Single changes in a minibinder against a bacterial Wzt C-terminal domain-containing protein

Target sequence: MQILAALFIDDISMRQTPDSLTRLDLSGVQFTTKVSESFPLQLSPHLVVLIHSEPNGTGSGVLEVTYHLGNLEIARNVQPLEIEPGLFAYRLIRAELELQEPCRIYANCRIDKGDAIAVPYTIEN

Starting binder, 84 residues: GNLKTQTYTFKLPKGHTIEEFIEKLKKAPYGGRKYTARLYDQKEPGITIGTLKVVPPESDELNKLSAHELVEFFENYVDEVLAQ

A model of the two together, with the target as the first chain:
């Protein structure tokens, strides 16, 4: 399996075209958020991960998303993947972050032993 | 300090509701840990997604596991919860 893209977003929805194809609509693609709350702060941003299951693959894998503040891993999400070989899918992950101050985090996304994608996200006051 | 939060995302097996799972979860502590469950917005009809969160956030045993080992651990735990 291969990660095609990963983005912090507000929401995702599905629609069908007149030709009966499925489309994904991503709203509020973002790289920065401003918070009005005092720190320490609980924050749960949505991350979408777009995935291709190769036609010659097993259709099975594990998605790991690790959230980093500098060298410190502050959160980890894991989930099993079952995607029919040849198909595409998405996964929506809601982070569970406790932040002590304004910062930039990175979401490191990997399937099994594959290449990682690092997705930055800035939290400002 | 900065605590590491562990979460596991899974598809709820057919024939179960998230409300049922949450009630069973309250009765099924593991190694002195408590877990909370969250329902994600359902984007596909007939599919329910749950996320388990380890409480308290940091656990040395779980922090040492690989992603595959952690998935296997949580798969077994979810099965035990549902078998109650």
């Amino acid at each position: 399996m291969q990660i095609l893209a990963a983005l912090f977003i507000d929401d995702i929805s599905m629609r069908q075209t007149p030709d009966s194809l499925t489309r994904l609509d991503l709203s509020g693609v973002q790289f920065t958020t401003k918070v009005s709350e005092s720190f320490p702060l609980q924050l749960s941003p949505h991350l979408v991960v777009l995935i291709h299951s190769e036609p010659n693959g097993t259709g099975s894998g594990v998605l790991e998303v690790t959230y980093h503040l500098g060298n410190l891993e502050i959160a980890r999400n894991v989930q099993p993947l079952e995607i029919e070989p040849g198909l595409f899918a998405y996964r929506l992950i809601r982070a569970e972050l406790e932040l002590q101050e304004p910062c930039r985090i990175y979401a490191n996304c990997r399937i099994d032993k594959g290449d990682a994608i690092a997705v930055p996200y800035t939290i400002e006051n | 300090g900065n605590l590491k939060t562990q979460t596991y995302t899974f598809k709820l097996p057919k024939g179960h509701t998230i409300e049922e799972f949450i009630e069973k979860l309250k009765k099924a502590p593991y190694g002195g840990r408590k877990y909370t469950a969250r329902l994600y917005d359902q984007k596909e009809p007939g599919i329910t997604i749950g996320t388990l969160k380890v409480v308290p956030p940091e656990s040395d045993e779980l922090n040492k596991l690989s992603a595959h080992e952690l998935v296997e651990f949580f798969e077994n735990y979810v099965d035990e919860v549902l078998a109650q």

The site is formed mostly by strands of the target. The binder's first strand pairs with the backbone of target Ile74, Arg76 and Val78, its second helix lies over target Val62, Val78 and Pro80, and a loop reaches toward target Tyr90 and Arg94. All structures and binding effects here come from computation rather than measurement. Each design makes one change to the template, meaning the best binder so far, and is compared with it.

Consider K4V. Does it raise, lower or preserve predicted binding to the target?

Prediction: It raises it. Binder Lys4, just before the first strand, forms a salt bridge with target Glu73 but sits near the positive Arg76. Valine keeps the packing against target Glu73 and Ile74 and adds Ala75. Less repulsion and more packing probably outweigh the lost salt bridge. K4V joins the template.

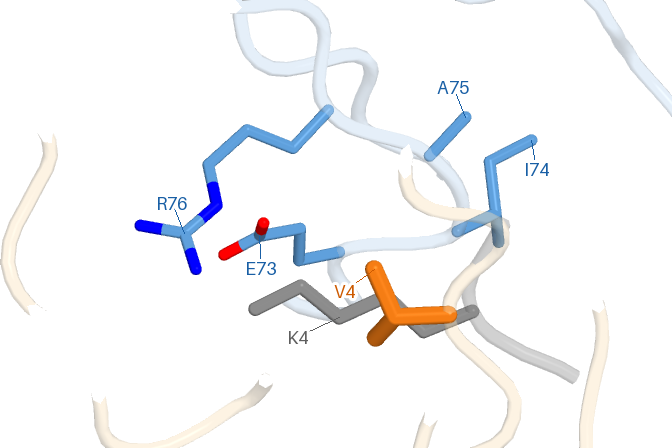
K4V, with the old side chain in gray, the new one in orange, and target Glu73, Ile74, Ala75 and Arg76 in blue. Only one of the repeated predictions is pictured each time, with dashes for its possible hydrogen bonds; the text counts only contacts that most of the models share.

Does the K43Y design show enhanced predicted affinity over the template?

Prediction: No, it is comparable. In the binder's loop, Lys43 pairs with target Asp11 and touches Ile12. Tyrosine instead rests against target Tyr90, Arg91 and Leu92. Trading a charge pair for aromatic packing seems to come out even, and the template keeps lysine.

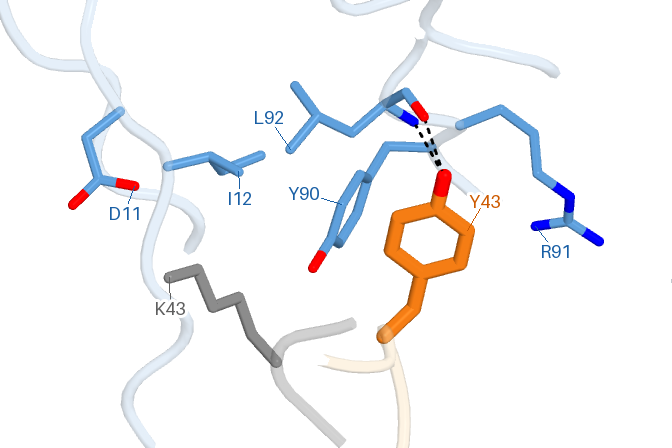
K43Y, with target Asp11, Ile12, Tyr90, Arg91 and Leu92.

Could you say whether K53N is a favourable change for modelled binding?

Prediction: It is unfavourable. Lys53, on the binder's third strand, lies against target Glu96 and forms a salt bridge with it. The shorter, neutral asparagine hardly reaches that residue, and binder Thr7 also loses hydrogen bonds to target Arg76 and Asn77. Lysine's reach and charge appear useful here, and it stays.

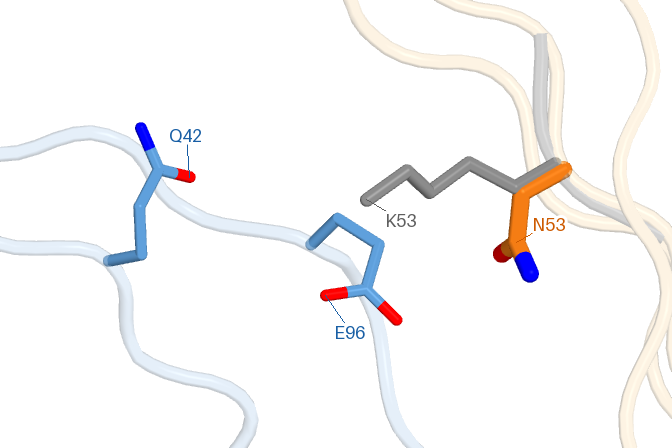
K53N, with target Gln42 and Glu96.

What does L70E do to computed affinity for the target?

Prediction: It reduces it. Leu70, in the binder's second helix, sits against target Val78. Glutamate keeps that contact and gains a salt bridge to target Arg76, but binder Gln6 loses its hydrogen bond to Arg76 and binder Lys53 loses its hold on target Glu96. Those losses, and the cost of placing a charge beside a nonpolar valine, may outweigh the new pair. Leu70 is retained.

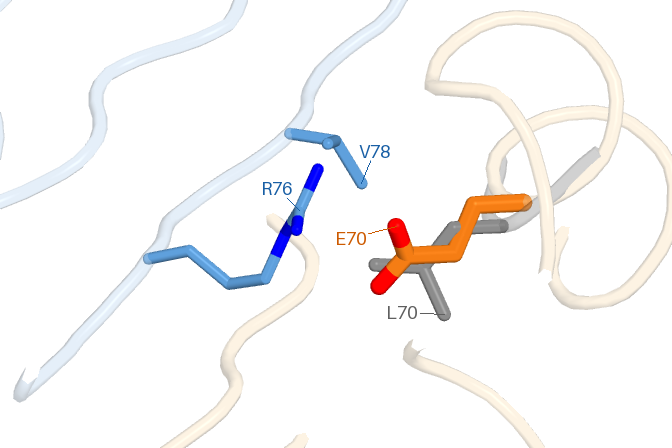
L70E, with target Arg76 and Val78.

How does predicted affinity respond to Y30S?

Prediction: It rises. Neither tyrosine nor serine at this binder loop position makes a lasting contact with the target. Elsewhere, binder Thr5 now meets target Ala75, and binder Phe74 meets target Val78. The effect may be indirect, since local contacts do not explain it. Y30S is carried forward with K4V.

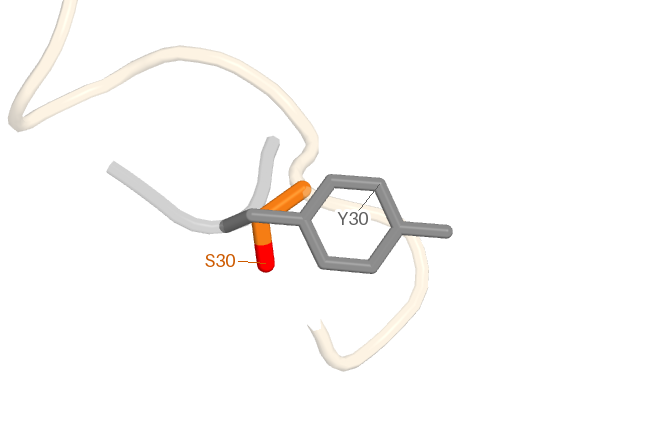
Y30S, with no target residue near enough to draw.

Could L62Y cost the binder some of its modelled grip on the target?

Prediction: Yes, the grip loosens. Binder Leu62, in a loop, hydrogen-bonds through its backbone to target Arg76. With tyrosine that bond disappears, as does the one between binder His68 and target Asp112, and new contacts elsewhere do not compensate. The larger ring may shift the loop, so even a backbone contact can depend on the side chain. The template keeps leucine.

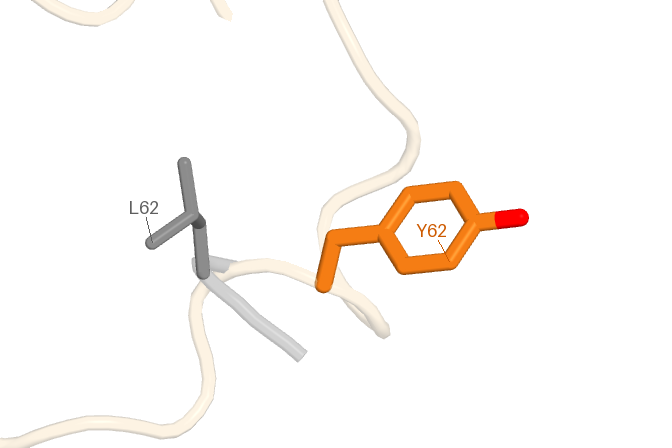
L62Y, with no target residue within drawing range.

Consider R38Q. Is binding expected to rise, fall or stay level?

Prediction: It stays about level. Arg38, on the binder's second strand, forms a salt bridge with target Glu96 while lying against the like-charged Arg94. Glutamine hydrogen-bonds to both. Giving up an attraction and a repulsion together plausibly cancels out, and the change is not kept.

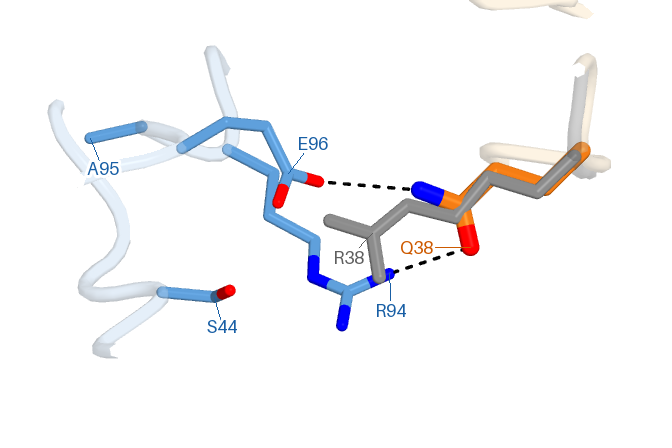
R38Q, with target Ser44, Arg94, Ala95 and Glu96.

Does Y40F enhance computed affinity relative to the template?

Prediction: No, it is comparable. Binder loop residue Tyr40 nestles against target His46, Leu92, Ile93 and Arg94 and hydrogen-bonds to the backbone of the last two. Phenylalanine, lacking the hydroxyl, keeps the packing without the bonds, which suggests they add little overall. The template is unchanged.

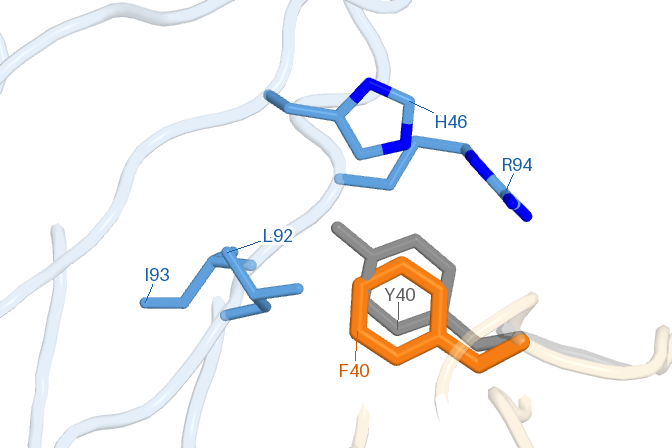
Y40F, with target His46, Leu92, Ile93 and Arg94.

Is K43E a favourable change for predicted binding?

Prediction: It is neutral. Reversing the charge removes this binder residue's contacts with target Asp11 and Ile12. Binder Tyr40 also loses some contacts, while binder Gln42 gains a hydrogen bond to the backbone of target Tyr90. The salt bridge to Asp11 looks dispensable, though the template keeps it.

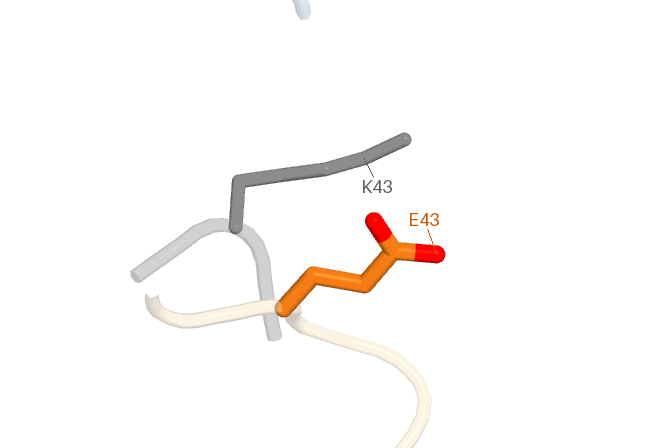
K43E, with the old binder laid onto the new pose and no target residue close enough to draw.

What does R38Y do to expected affinity?

Prediction: It leaves it about the same. Tyrosine lies against target Arg94 and Glu96, replacing arginine's salt bridge to Glu96 with a hydrogen bond and removing the like charge near Arg94. Binder Phe74 loses touch with target Val78. As with glutamine, the exchange seems balanced, and Arg38 stays.

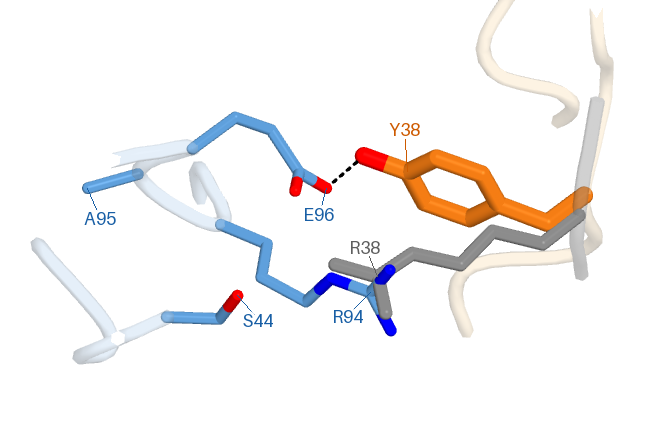
R38Y, with target Ser44, Arg94, Ala95 and Glu96.

What happens to predicted affinity with Q6I?

Prediction: It holds steady. Gln6, on the binder's first strand, touches and hydrogen-bonds to target Arg76, which isoleucine only grazes. Binder Thr5 and Tyr40 lose contacts too, while binder Asp41 gains one with target His46. The contacts do not show why these losses cost so little. The change is set aside.

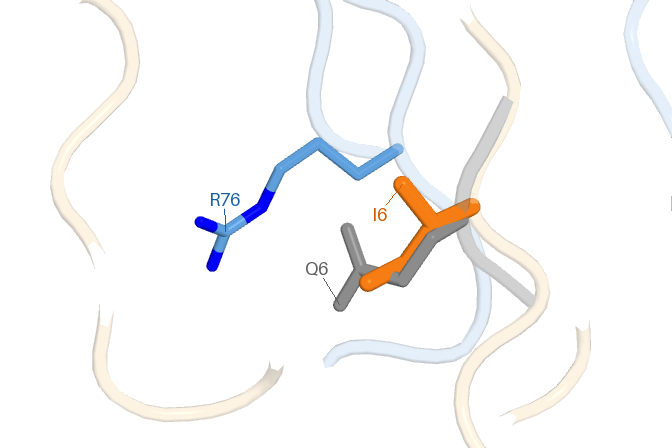
Q6I, with target Arg76.

Could T5I weaken the binder's computed grip?

Prediction: No, the grip stays much as before. Either residue at this first-strand position pairs with the backbone of target Ile74 and Arg76 and touches Ala75. Isoleucine also reaches target Glu96 and Glu98, while contacts around binder Tyr40 rearrange. Both side chains are beta-branched and suit a strand, which may explain the tolerance. Thr5 remains.

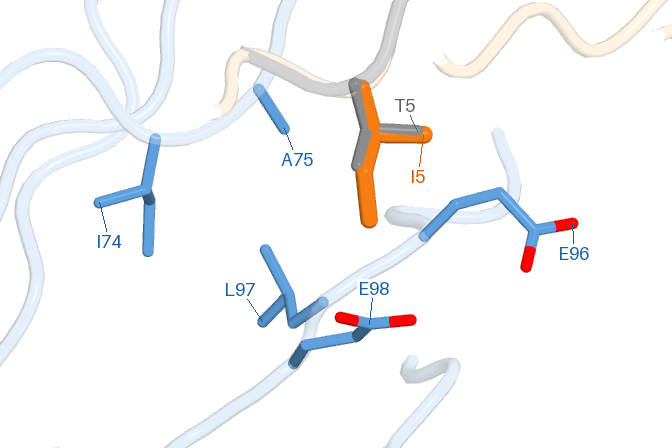
T5I, with target Ile74, Ala75, Glu96, Leu97 and Glu98.

Consider Y40K. Does it raise, lower or preserve modelled binding?

Prediction: It preserves it. Lysine gives up all of tyrosine's contacts with target His46, Leu92, Ile93 and Arg94 and forms no stable ones of its own. For all the surface it covers, the ring apparently brings little net benefit. The template stays as it is.

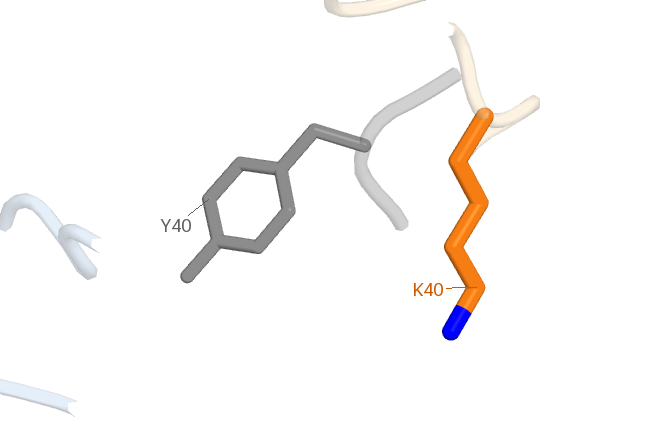
Y40K, with the old binder overlaid on the new pose and no target residue near enough to draw.

Does the K43I design have higher predicted affinity than the template?

Prediction: No, it is comparable. Isoleucine loses the salt bridge to target Asp11, keeps contact with Ile12 and adds Met14 and Tyr90. Positive, negative, aromatic and aliphatic side chains thus fare alike at this binder position, and lysine is left in place.

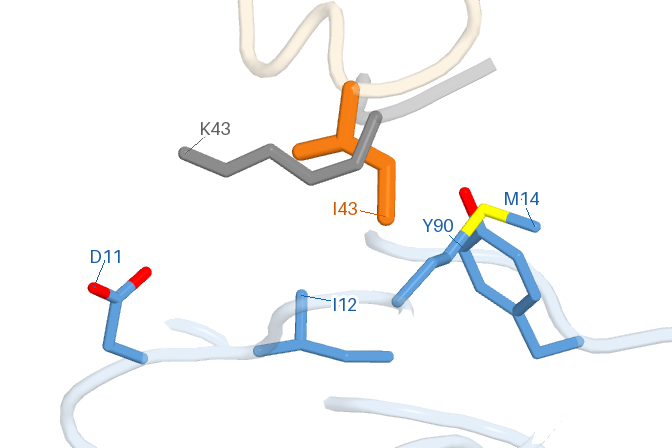
K43I, with target Asp11, Ile12, Met14 and Tyr90.

Would you expect Y40S to be favourable for binding?

Prediction: Yes, it is favourable. Serine gives up tyrosine's contacts and only brushes target Leu92, and binder Phe74 leaves target Val78. However, binder Asp41 now rests against target His46, and binder Gln42 touches target Arg91 and hydrogen-bonds to the backbone of Tyr90. Since phenylalanine and lysine bring no gain, a small side chain may be what lets the neighbouring loop residues settle onto the target. Y40S joins the template.

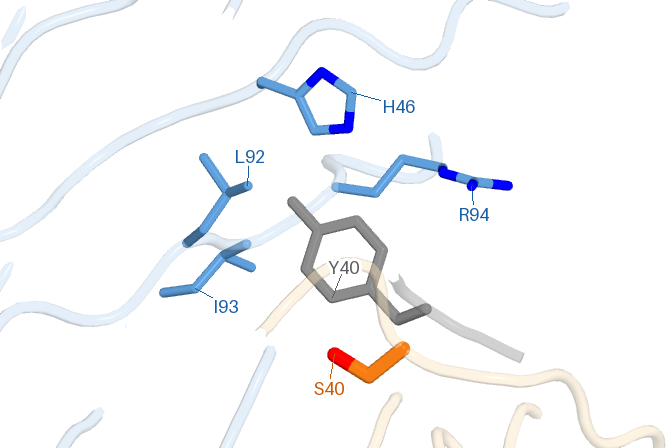
Y40S, with target His46, Leu92, Ile93 and Arg94.

What does Y8R do to modelled affinity?

Prediction: It reduces it. Tyr8, on the binder's first strand, covers target Val78. Arginine touches both Val78 and Pro80, so lost contact is not the explanation. A flexible, charged side chain probably suits this nonpolar patch less well than an aromatic ring. Tyr8 is kept.

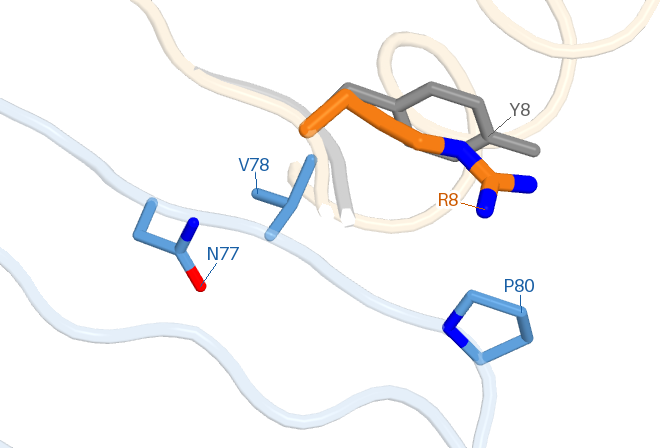
Y8R, with target Asn77, Val78 and Pro80.

How does predicted affinity respond to R38Y now that the template carries Ser40?

Prediction: It holds steady. Tyrosine again lies against target Arg94 and Glu96, with a hydrogen bond in place of the salt bridge, and binder Lys53 gains packing against Glu96. The altered loop nearby does not seem to shift this position's preferences, and arginine remains.

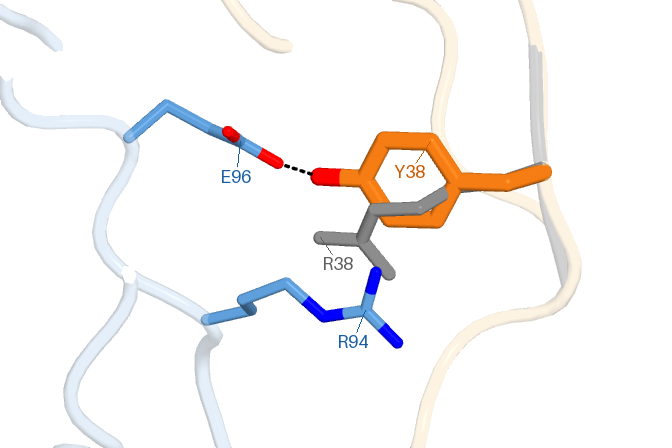
R38Y, with target Arg94 and Glu96.

Could V71L cost the binder some of its expected grip?

Prediction: No, the grip is about the same. In the binder's second helix, leucine meets target Val62, Val78, Gln79 and Pro80, just as valine does. Binder Leu70 and Phe74 gain contacts with target Arg76 and Val78, respectively, without clear benefit. The patch seems to accept either hydrophobic residue, and Val71 stays.

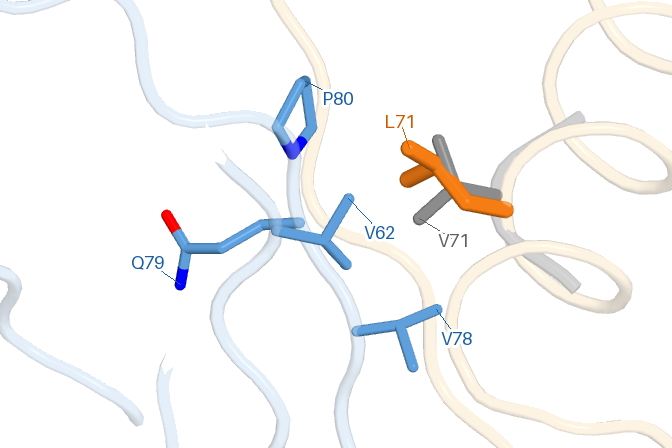
V71L, with target Val62, Val78, Gln79 and Pro80.

The best design overall is K4V+Y30S+Y40S, which is predicted to bind far better than the starting binder and has a confidently modelled interface.

Its sequence: GNLVTQTYTFKLPKGHTIEEFIEKLKKAPSGGRKYTARLSDQKEPGITIGTLKVVPPESDELNKLSAHELVEFFENYVDEVLAQ

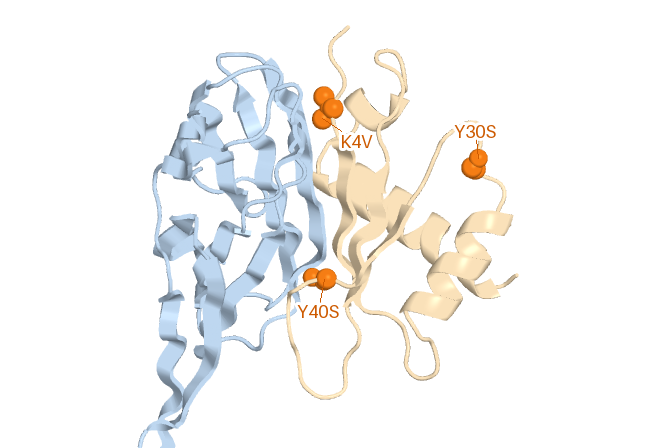
The whole final complex, with the target in pale blue, the binder in pale orange and the side chains changed by K4V+Y30S+Y40S as orange spheres.

What does this target want from a binder? The predictions favour a strand that pairs, through binder Thr5, Thr7 and Thr9, with the backbone of target Ile74, Arg76 and Val78, preceded by a nonpolar residue such as valine at position 4. Beside it, an aromatic Tyr8, a hydrophobic Leu70 and valine or leucine at binder position 71 cover the patch around target Val78. Binder Lys53 supplies a long, positive side chain for target Glu96, and the backbones of binder Leu62 and Leu65 hold target Arg76.

Serine is favoured over tyrosine at binder positions 30 and 40, the latter apparently letting binder Asp41 and Gln42 engage target His46, Arg94 and the stretch from Tyr90 to Leu92. Binder positions 5, 6, 38 and 43 tolerate the replacements tried. The predictions argue against lysine at 4, arginine at 8, glutamate at 70, asparagine at 53 and tyrosine at 62. Above all, they favour keeping charge away from target Val78 and judging each new contact against what it displaces.